Mutating a nanobody against a BrnT family toxin

The target was a bacterial BrnT family toxin: MKFEWDTKKEKSNIKKHEVSFEQAAYVFSDAYSLTLFDEEHSEDEDRWILLGKSLNEILLVVVHTFRDKDGIEIVRIISARNATKKEQKIYNERCPL

The starting nanobody, numbered sequentially along its chain, was: EVQLVESGGGLVQPGGSLRLSCAASGFTFRRYDMSWVRQAPGKGLEWVAVIGPIYGNTDYVDSVKGRFTISRDNAKKSLYLQMNSLRAEDTAVYYCARISGFYYGGSPLDSDVRGQGTLVTVSS

Predicted complex (target, then binder):
Amino acid sequence: MKFEWDTKKEKSNIKKHEVSFEQAAYVFSDAYSLTLFDEEHSEDEDRWILLGKSLNEILLVVVHTFRDKDGIEIVRIISARNATKKEQKIYNERCPL
Amino acid sequence: EVQLVESGGGLVQPGGSLRLSCAASGFTFRRYDMSWVRQAPGKGLEWVAVIGPIYGNTDYVDSVKGRFTISRDNAKKSLYLQMNSLRAEDTAVYYCARISGFYYGGSPLDSDVRGQGTLVTVSS
Repeated sequence: MKFEWDTKKEKSNIKKHEVSFEQAAYVFSDAYSLTLFDEEHSEDEDRWILLGKSLNEILLVVVHTFRDKDGIEIVRIISARNATKKEQKIYNERCPL
Repeated sequence: EVQLVESGGGLVQPGGSLRLSCAASGFTFRRYDMSWVRQAPGKGLEWVAVIGPIYGNTDYVDSVKGRFTISRDNAKKSLYLQMNSLRAEDTAVYYCARISGFYYGGSPLDSDVRGQGTLVTVSS
């Protein structure tokens, strides 16, 4: 899996949300992360929302696109933010067992 | 019309194996979390396993961890449950279920579509 992003968008995201896209990339290693297809923004390419844990057990929401090019999974990170309390409950309740 | 059709149930001895299949139609399969749930005789629905749409993230109820494996084939619009080391307490009707979108605040076990089910009986 390879990650890509616009460095100007990352700087804006850090200013707004205090989350880097490097932090967001770690969420893709969370085996318990939740994935949602973003139907409203998936006109030209599939856009997804990922809810999962980064380093330091920080729960993030990561908006991204996914594509497979020549057997290589490519993820473009668009935005990342901390999860809300409601989203934390969703994550904790998915598979509490 | 959204449809889920389970197959592969049957009678098996303890310690045996079965593989359940679910054929999906009428929706964009690759966009949804999919799950297996079961109902033992005289009991309520119990969540068994879940699999995410594209990254292959899975989770299981503790009683089946290490014995059951959920998988999916998005090209074939199919969901599977490999059940190994079966026990009498695994006897149930097993249902394929589409998860109704956890991100919008639903319960992790909330499903909006289930199939008719396939019976698994584990008995000597």

Every structure and binding effect described here was computed rather than measured.

Once I51D+Y104F was introduced, the binder became a far weaker one in the prediction. In the parent, the best design so far, I51 in CDR2 had no steady target contact, while Y104 in CDR3 rested on target L36. The variant could not be placed reliably on the target. Position 51 usually faces into a nanobody's core, so a charge there may have disturbed the fold, although neither mutation was tested alone.

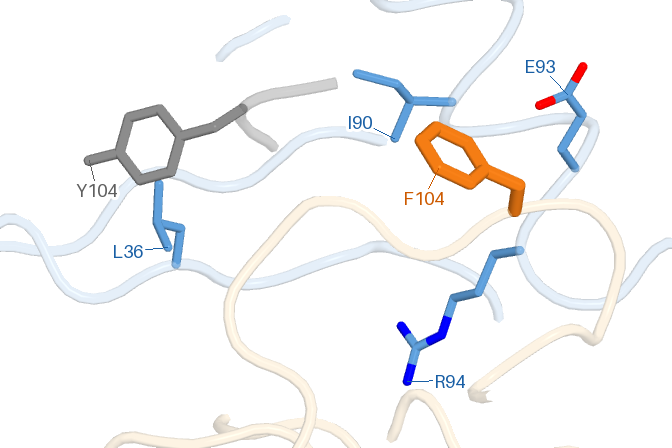
Y104F laid onto the parent's pose, with the old side chain gray, the new one orange and target L36, I90, E93 and R94 blue. The close-ups each come from a single predicted structure, whose polar contacts are dashed; the description keeps to bonds found in a majority of the models.

I54Y+P108Y likely made a far poorer binder than the parent. I54 in CDR2 had packed against target W48 and F66, and P108 in CDR3 against target R94. No dependable pose emerged, and either bulky tyrosine might have crowded its site.

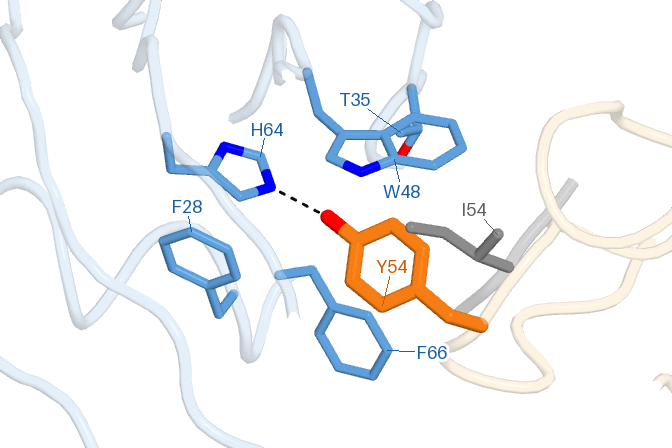
I54Y among target F28, T35, W48, H64 and F66.

The CDR2 mutation Y55R weakened predicted binding to the target. Y55 had nestled among target M1, F28, T35, H64 and F66, with a hydrogen bond to H64. Arginine's contacts were uncertain, but a flexible, charged side chain probably suited this largely nonpolar pocket less than a ring did.

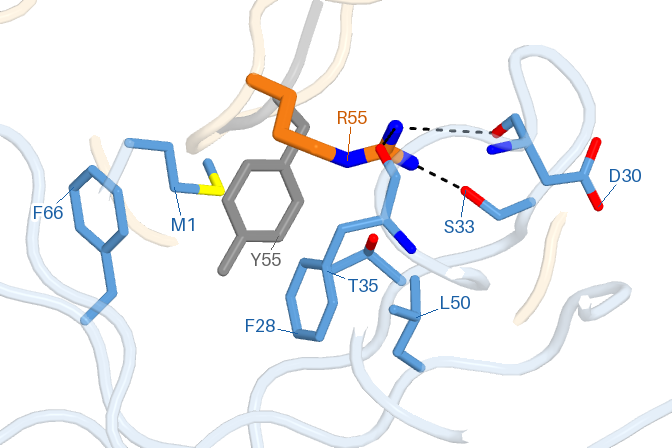
Y55R with target M1, F28, D30, T35 and F66.

Versus the parent, the Y103Q+Y104E variant was probably the weaker binder. Both CDR3 tyrosines had lain against target L36, and Y103 also met target I49 and hydrogen-bonded to target E87. The variant had no trustworthy pose, plausibly because smaller polar side chains covered that nonpolar patch poorly.

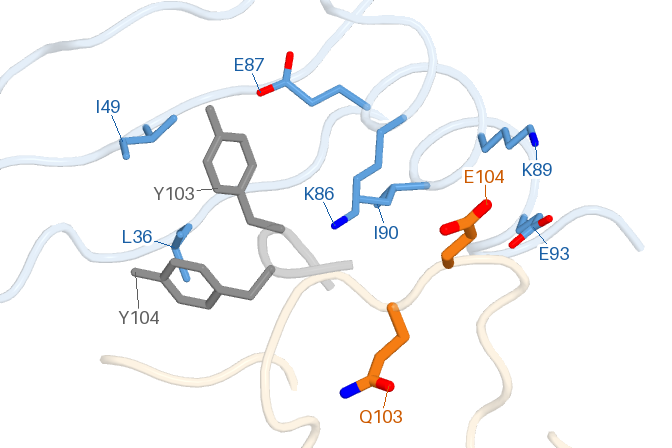
Y103Q+Y104E laid onto the parent's pose, near target L36, I49, E87 and I90.

In a word, the forecast for R30L+V50M was neutral. In CDR1, position 30 traded a salt bridge with target D46 for packing on target W48. In CDR2, M50 only grazed target R94, against which V50 had packed. Binder N57 gained a hydrogen bond to the backbone of target D30, while binder Y103 lost its packing on target E87. Gains and losses may have cancelled, and the parent was kept.

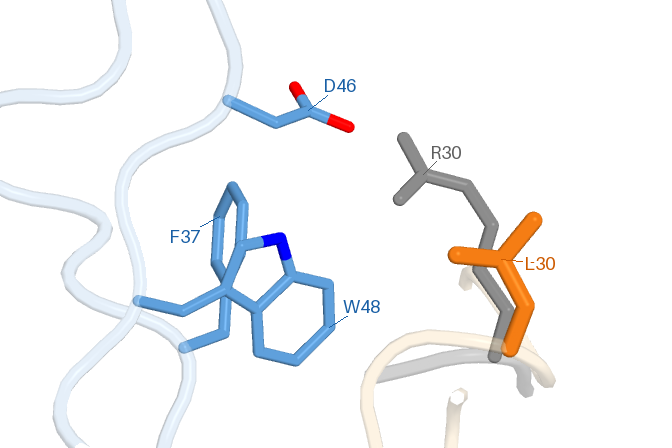
R30L beside target F37, D46 and W48.

The binder with R30E+P53W was predicted to underperform the parent by a wide margin. R30 had paired with target D46, and P53 in CDR2 had sat against target T35 and W48. With no reliable pose to inspect, repulsion between acids and crowding by tryptophan both remained possible causes.

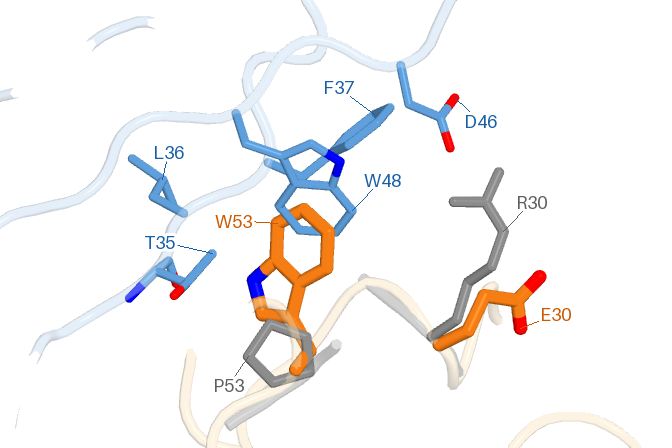
R30E+P53W laid onto the parent's pose, near target T35, F37, D46 and W48.

Once I54Q was introduced, the modelled binding became weaker. Isoleucine had offered a nonpolar surface to the rings of target W48 and F66. Glutamine gave no clear placement, and its polar amide was presumably a poorer partner for them.

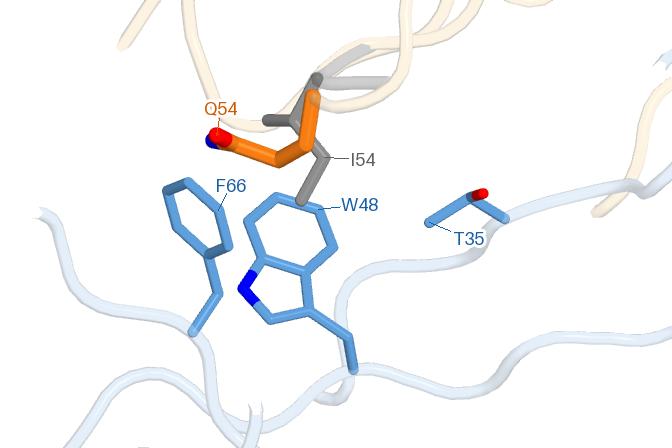
I54Q with target T35, W48 and F66.

R31D likely produced a much poorer binder than the parent. R31 in CDR1 had lain against target F37, whereas the variant's position was unresolved. Aspartate lacks arginine's reach, and it may also have been repelled by nearby target E39 and D46.

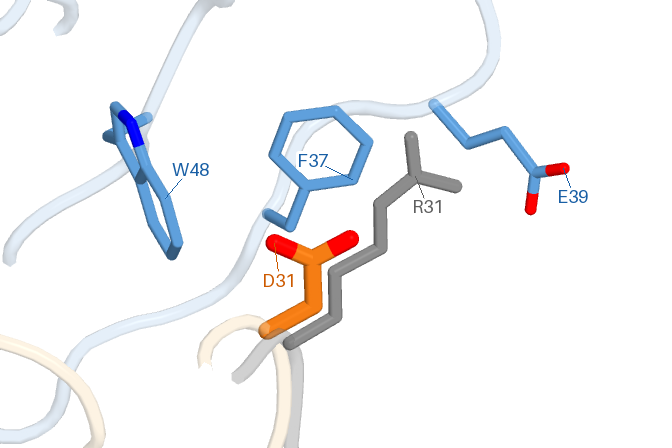
R31D near target F37, E39 and W48.

The CDR2 pair V50E+N57L weakened computed binding. V50 had packed against target R94, while N57 touched target A31 and hydrogen-bonded to target S33, including its backbone. No convincing complex emerged. A leucine side chain cannot form those bonds, though placing a charge at binder position 50 could also have been costly.

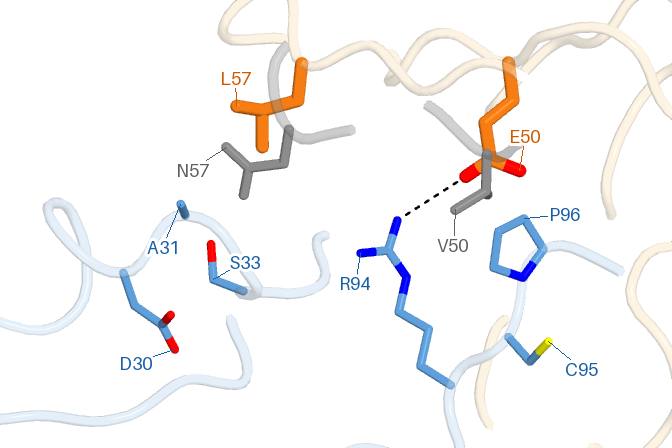
V50E+N57L with target D30, A31, S33 and R94.

Against the parent, the V50G+I54V variant was probably the weaker binder. Both mutations trimmed side chains that had touched the target, V50 at R94 and I54 at W48 and F66. The new contacts could not be established, but lost packing at either site was a reasonable explanation.

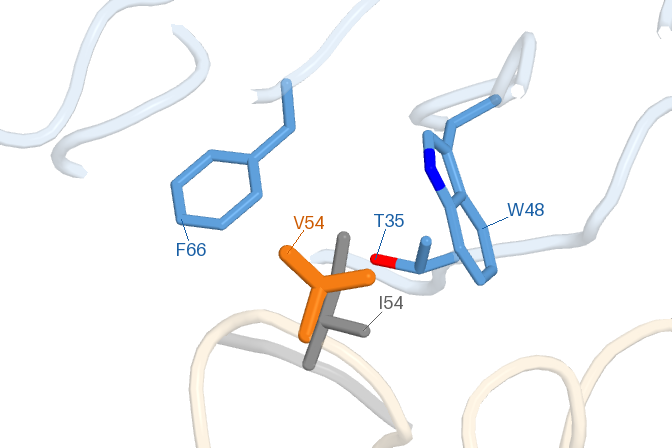
I54V beside target T35, W48 and F66.

The binder with I54L+P108L was predicted to outbind the parent. L54 kept the contacts with target W48 and F66 and added target T35, while neighbouring binder Y55 now reached target L50. L108 made no lasting contact where proline had met target R94. The contacts suggested that leucine's shape fitted better at 54, but neither mutation was isolated. Both were carried forward in the new parent.

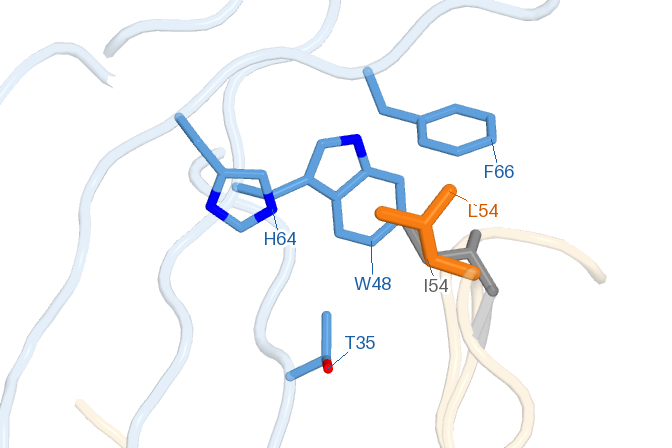
I54L with target T35, W48, H64 and F66.

Summed up in a word, the prediction for D112S was better. Neither aspartate nor serine at this CDR3 position touched the target steadily, so the contacts did not explain the gain. S112 joined L54 and L108 in the parent.

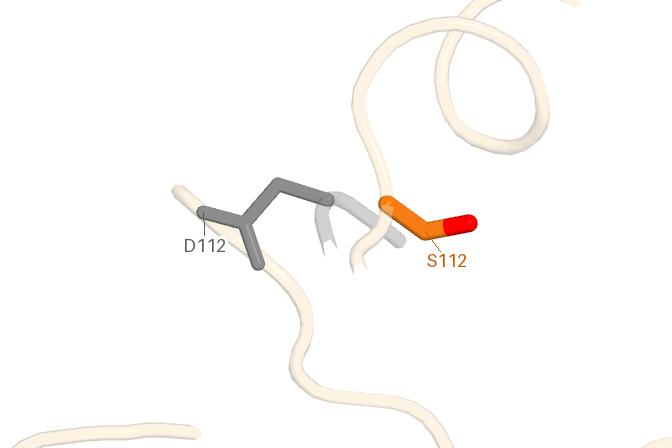
D112S, with no target residue close enough to be drawn.

Once Y55F+T58R was introduced, the binder was expected to be far weaker. Lacking the hydroxyl, F55 lost the hydrogen bond to target H64. It still packed against target M1, F28, H64 and F66, but no longer against T35 or L50. Also in CDR2, T58 had brushed target A31 and Y32, and R58 brushed only A31. The pose shifted, and binder F102 lost contact with target T35. The hydroxyl may have anchored the loop, although the added arginine could have shared the blame.

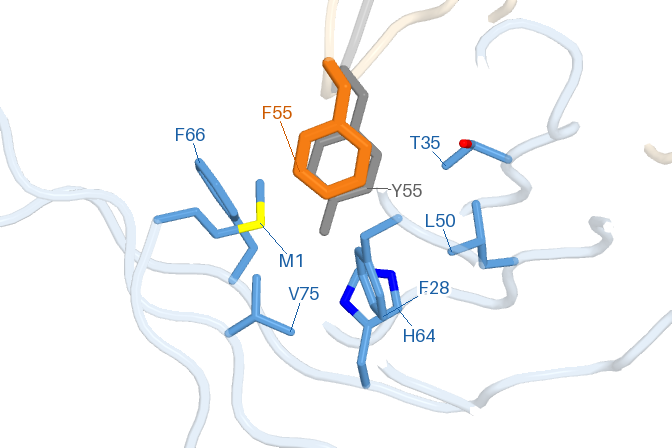
Y55F among target M1, F28, T35, L50, H64 and F66.

L54N likely gave a far poorer binder than the parent. Asparagine still met target W48 and F66 but lost target T35. As the binder shifted, its Y55 also left target T35, and its N57 lost a hydrogen bond to the backbone of target D30. As with glutamine, an amide seemed a poor substitute for a nonpolar side chain here.

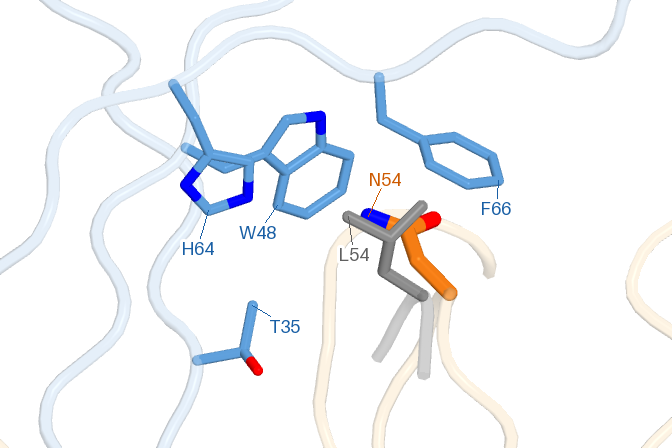
L54N with target T35, W48, H64 and F66.

The CDR1 mutation Y32N left predicted binding about as it was. Binder Y32 had only skimmed target E39, and N32 made no steady contact, so there was apparently little to lose. The parent was retained.

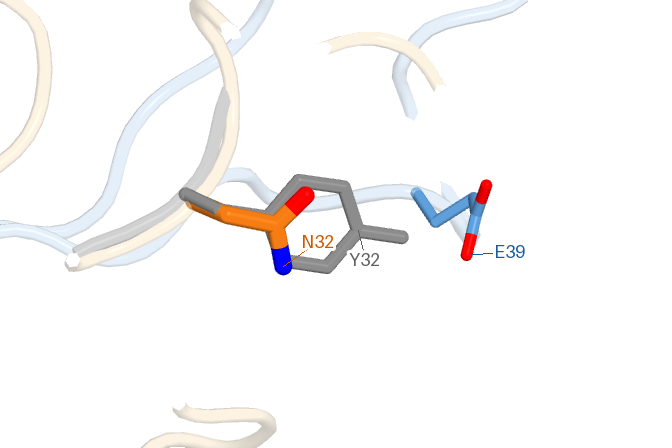
Y32N near target E39.

Versus the parent, the L54P variant was probably much the weaker binder. Leucine had packed against target T35, W48 and F66, while the proline variant found no credible pose. Proline has less reach and restricts the backbone, so it may have both removed packing and distorted CDR2.

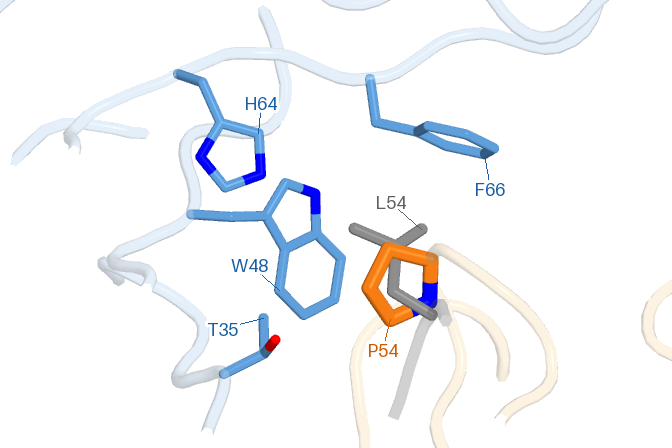
L54P beside target T35, W48, H64 and F66.

In one word, the computed verdict on D33S was better. D33 in CDR1 had formed a salt bridge with target R94 in the starting design, but in this parent it merely grazed target T35, as did the serine. Binder W47 lost its packing on target P96, and binder N57 its hydrogen bond to the backbone of target D30. These contacts did not account for the improvement, though removing an unpaired charge may have helped. The mutation was kept.

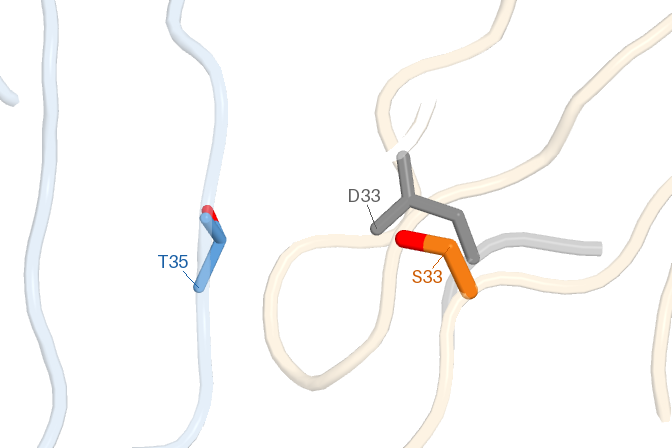
D33S near target T35.

The best design overall carried D33S+I54L+P108L+D112S and was predicted to bind far better than the start, with moderate confidence in its modelled interface. Its sequence was: EVQLVESGGGLVQPGGSLRLSCAASGFTFRRYSMSWVRQAPGKGLEWVAVIGPLYGNTDYVDSVKGRFTISRDNAKKSLYLQMNSLRAEDTAVYYCARISGFYYGGSLLDSSVRGQGTLVTVSS

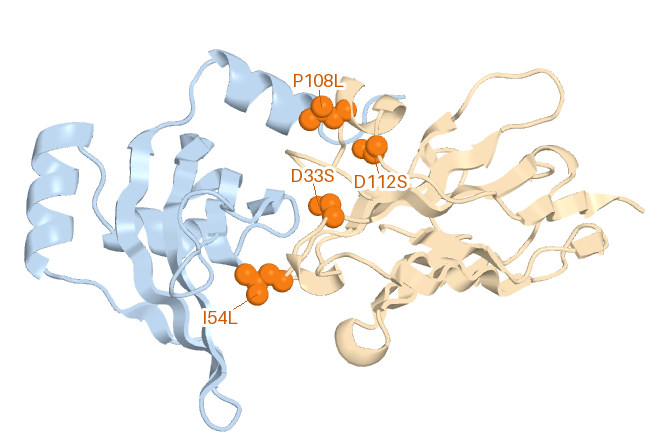
The final complex, with the target pale blue, the binder pale orange and the side chains that differ from the start as orange spheres.

Against this target, the predictions favored a binder anchored through CDR2. Position 55 was best as tyrosine, filling the pocket of target M1, F28, T35, L50 and F66 and hydrogen-bonding to target H64. Position 54 suited a medium-sized aliphatic side chain against target W48 and F66, with leucine in the best design. Beside them, binder P53 packed against target T35 and W48, and binder N57 supplied hydrogen bonds to target A31 and S33.

Around that anchor, the final model paired binder R30 and R31 with target D46, and binder D59 with target R94. R31 also lay against target F37, whereas R30 appeared replaceable by leucine. The CDR3 aromatics covered nonpolar surface, F102 on target L34, L51 and I90, and Y104 on I90. Framework W47 and V61 met target C95 and L97, respectively. Serine was favored over aspartate at binder positions 33 and 112, without any new contact to show why.

The predictions disfavored amides or proline at binder position 54, arginine at 55 and aspartate at 31. On the less certain evidence of paired mutations, they also argued against acids at 30, 50 or 51, bulky rings at 53 or 54, phenylalanine at 55, leucine at 57, and smaller polar replacements for the tyrosines at 103 and 104.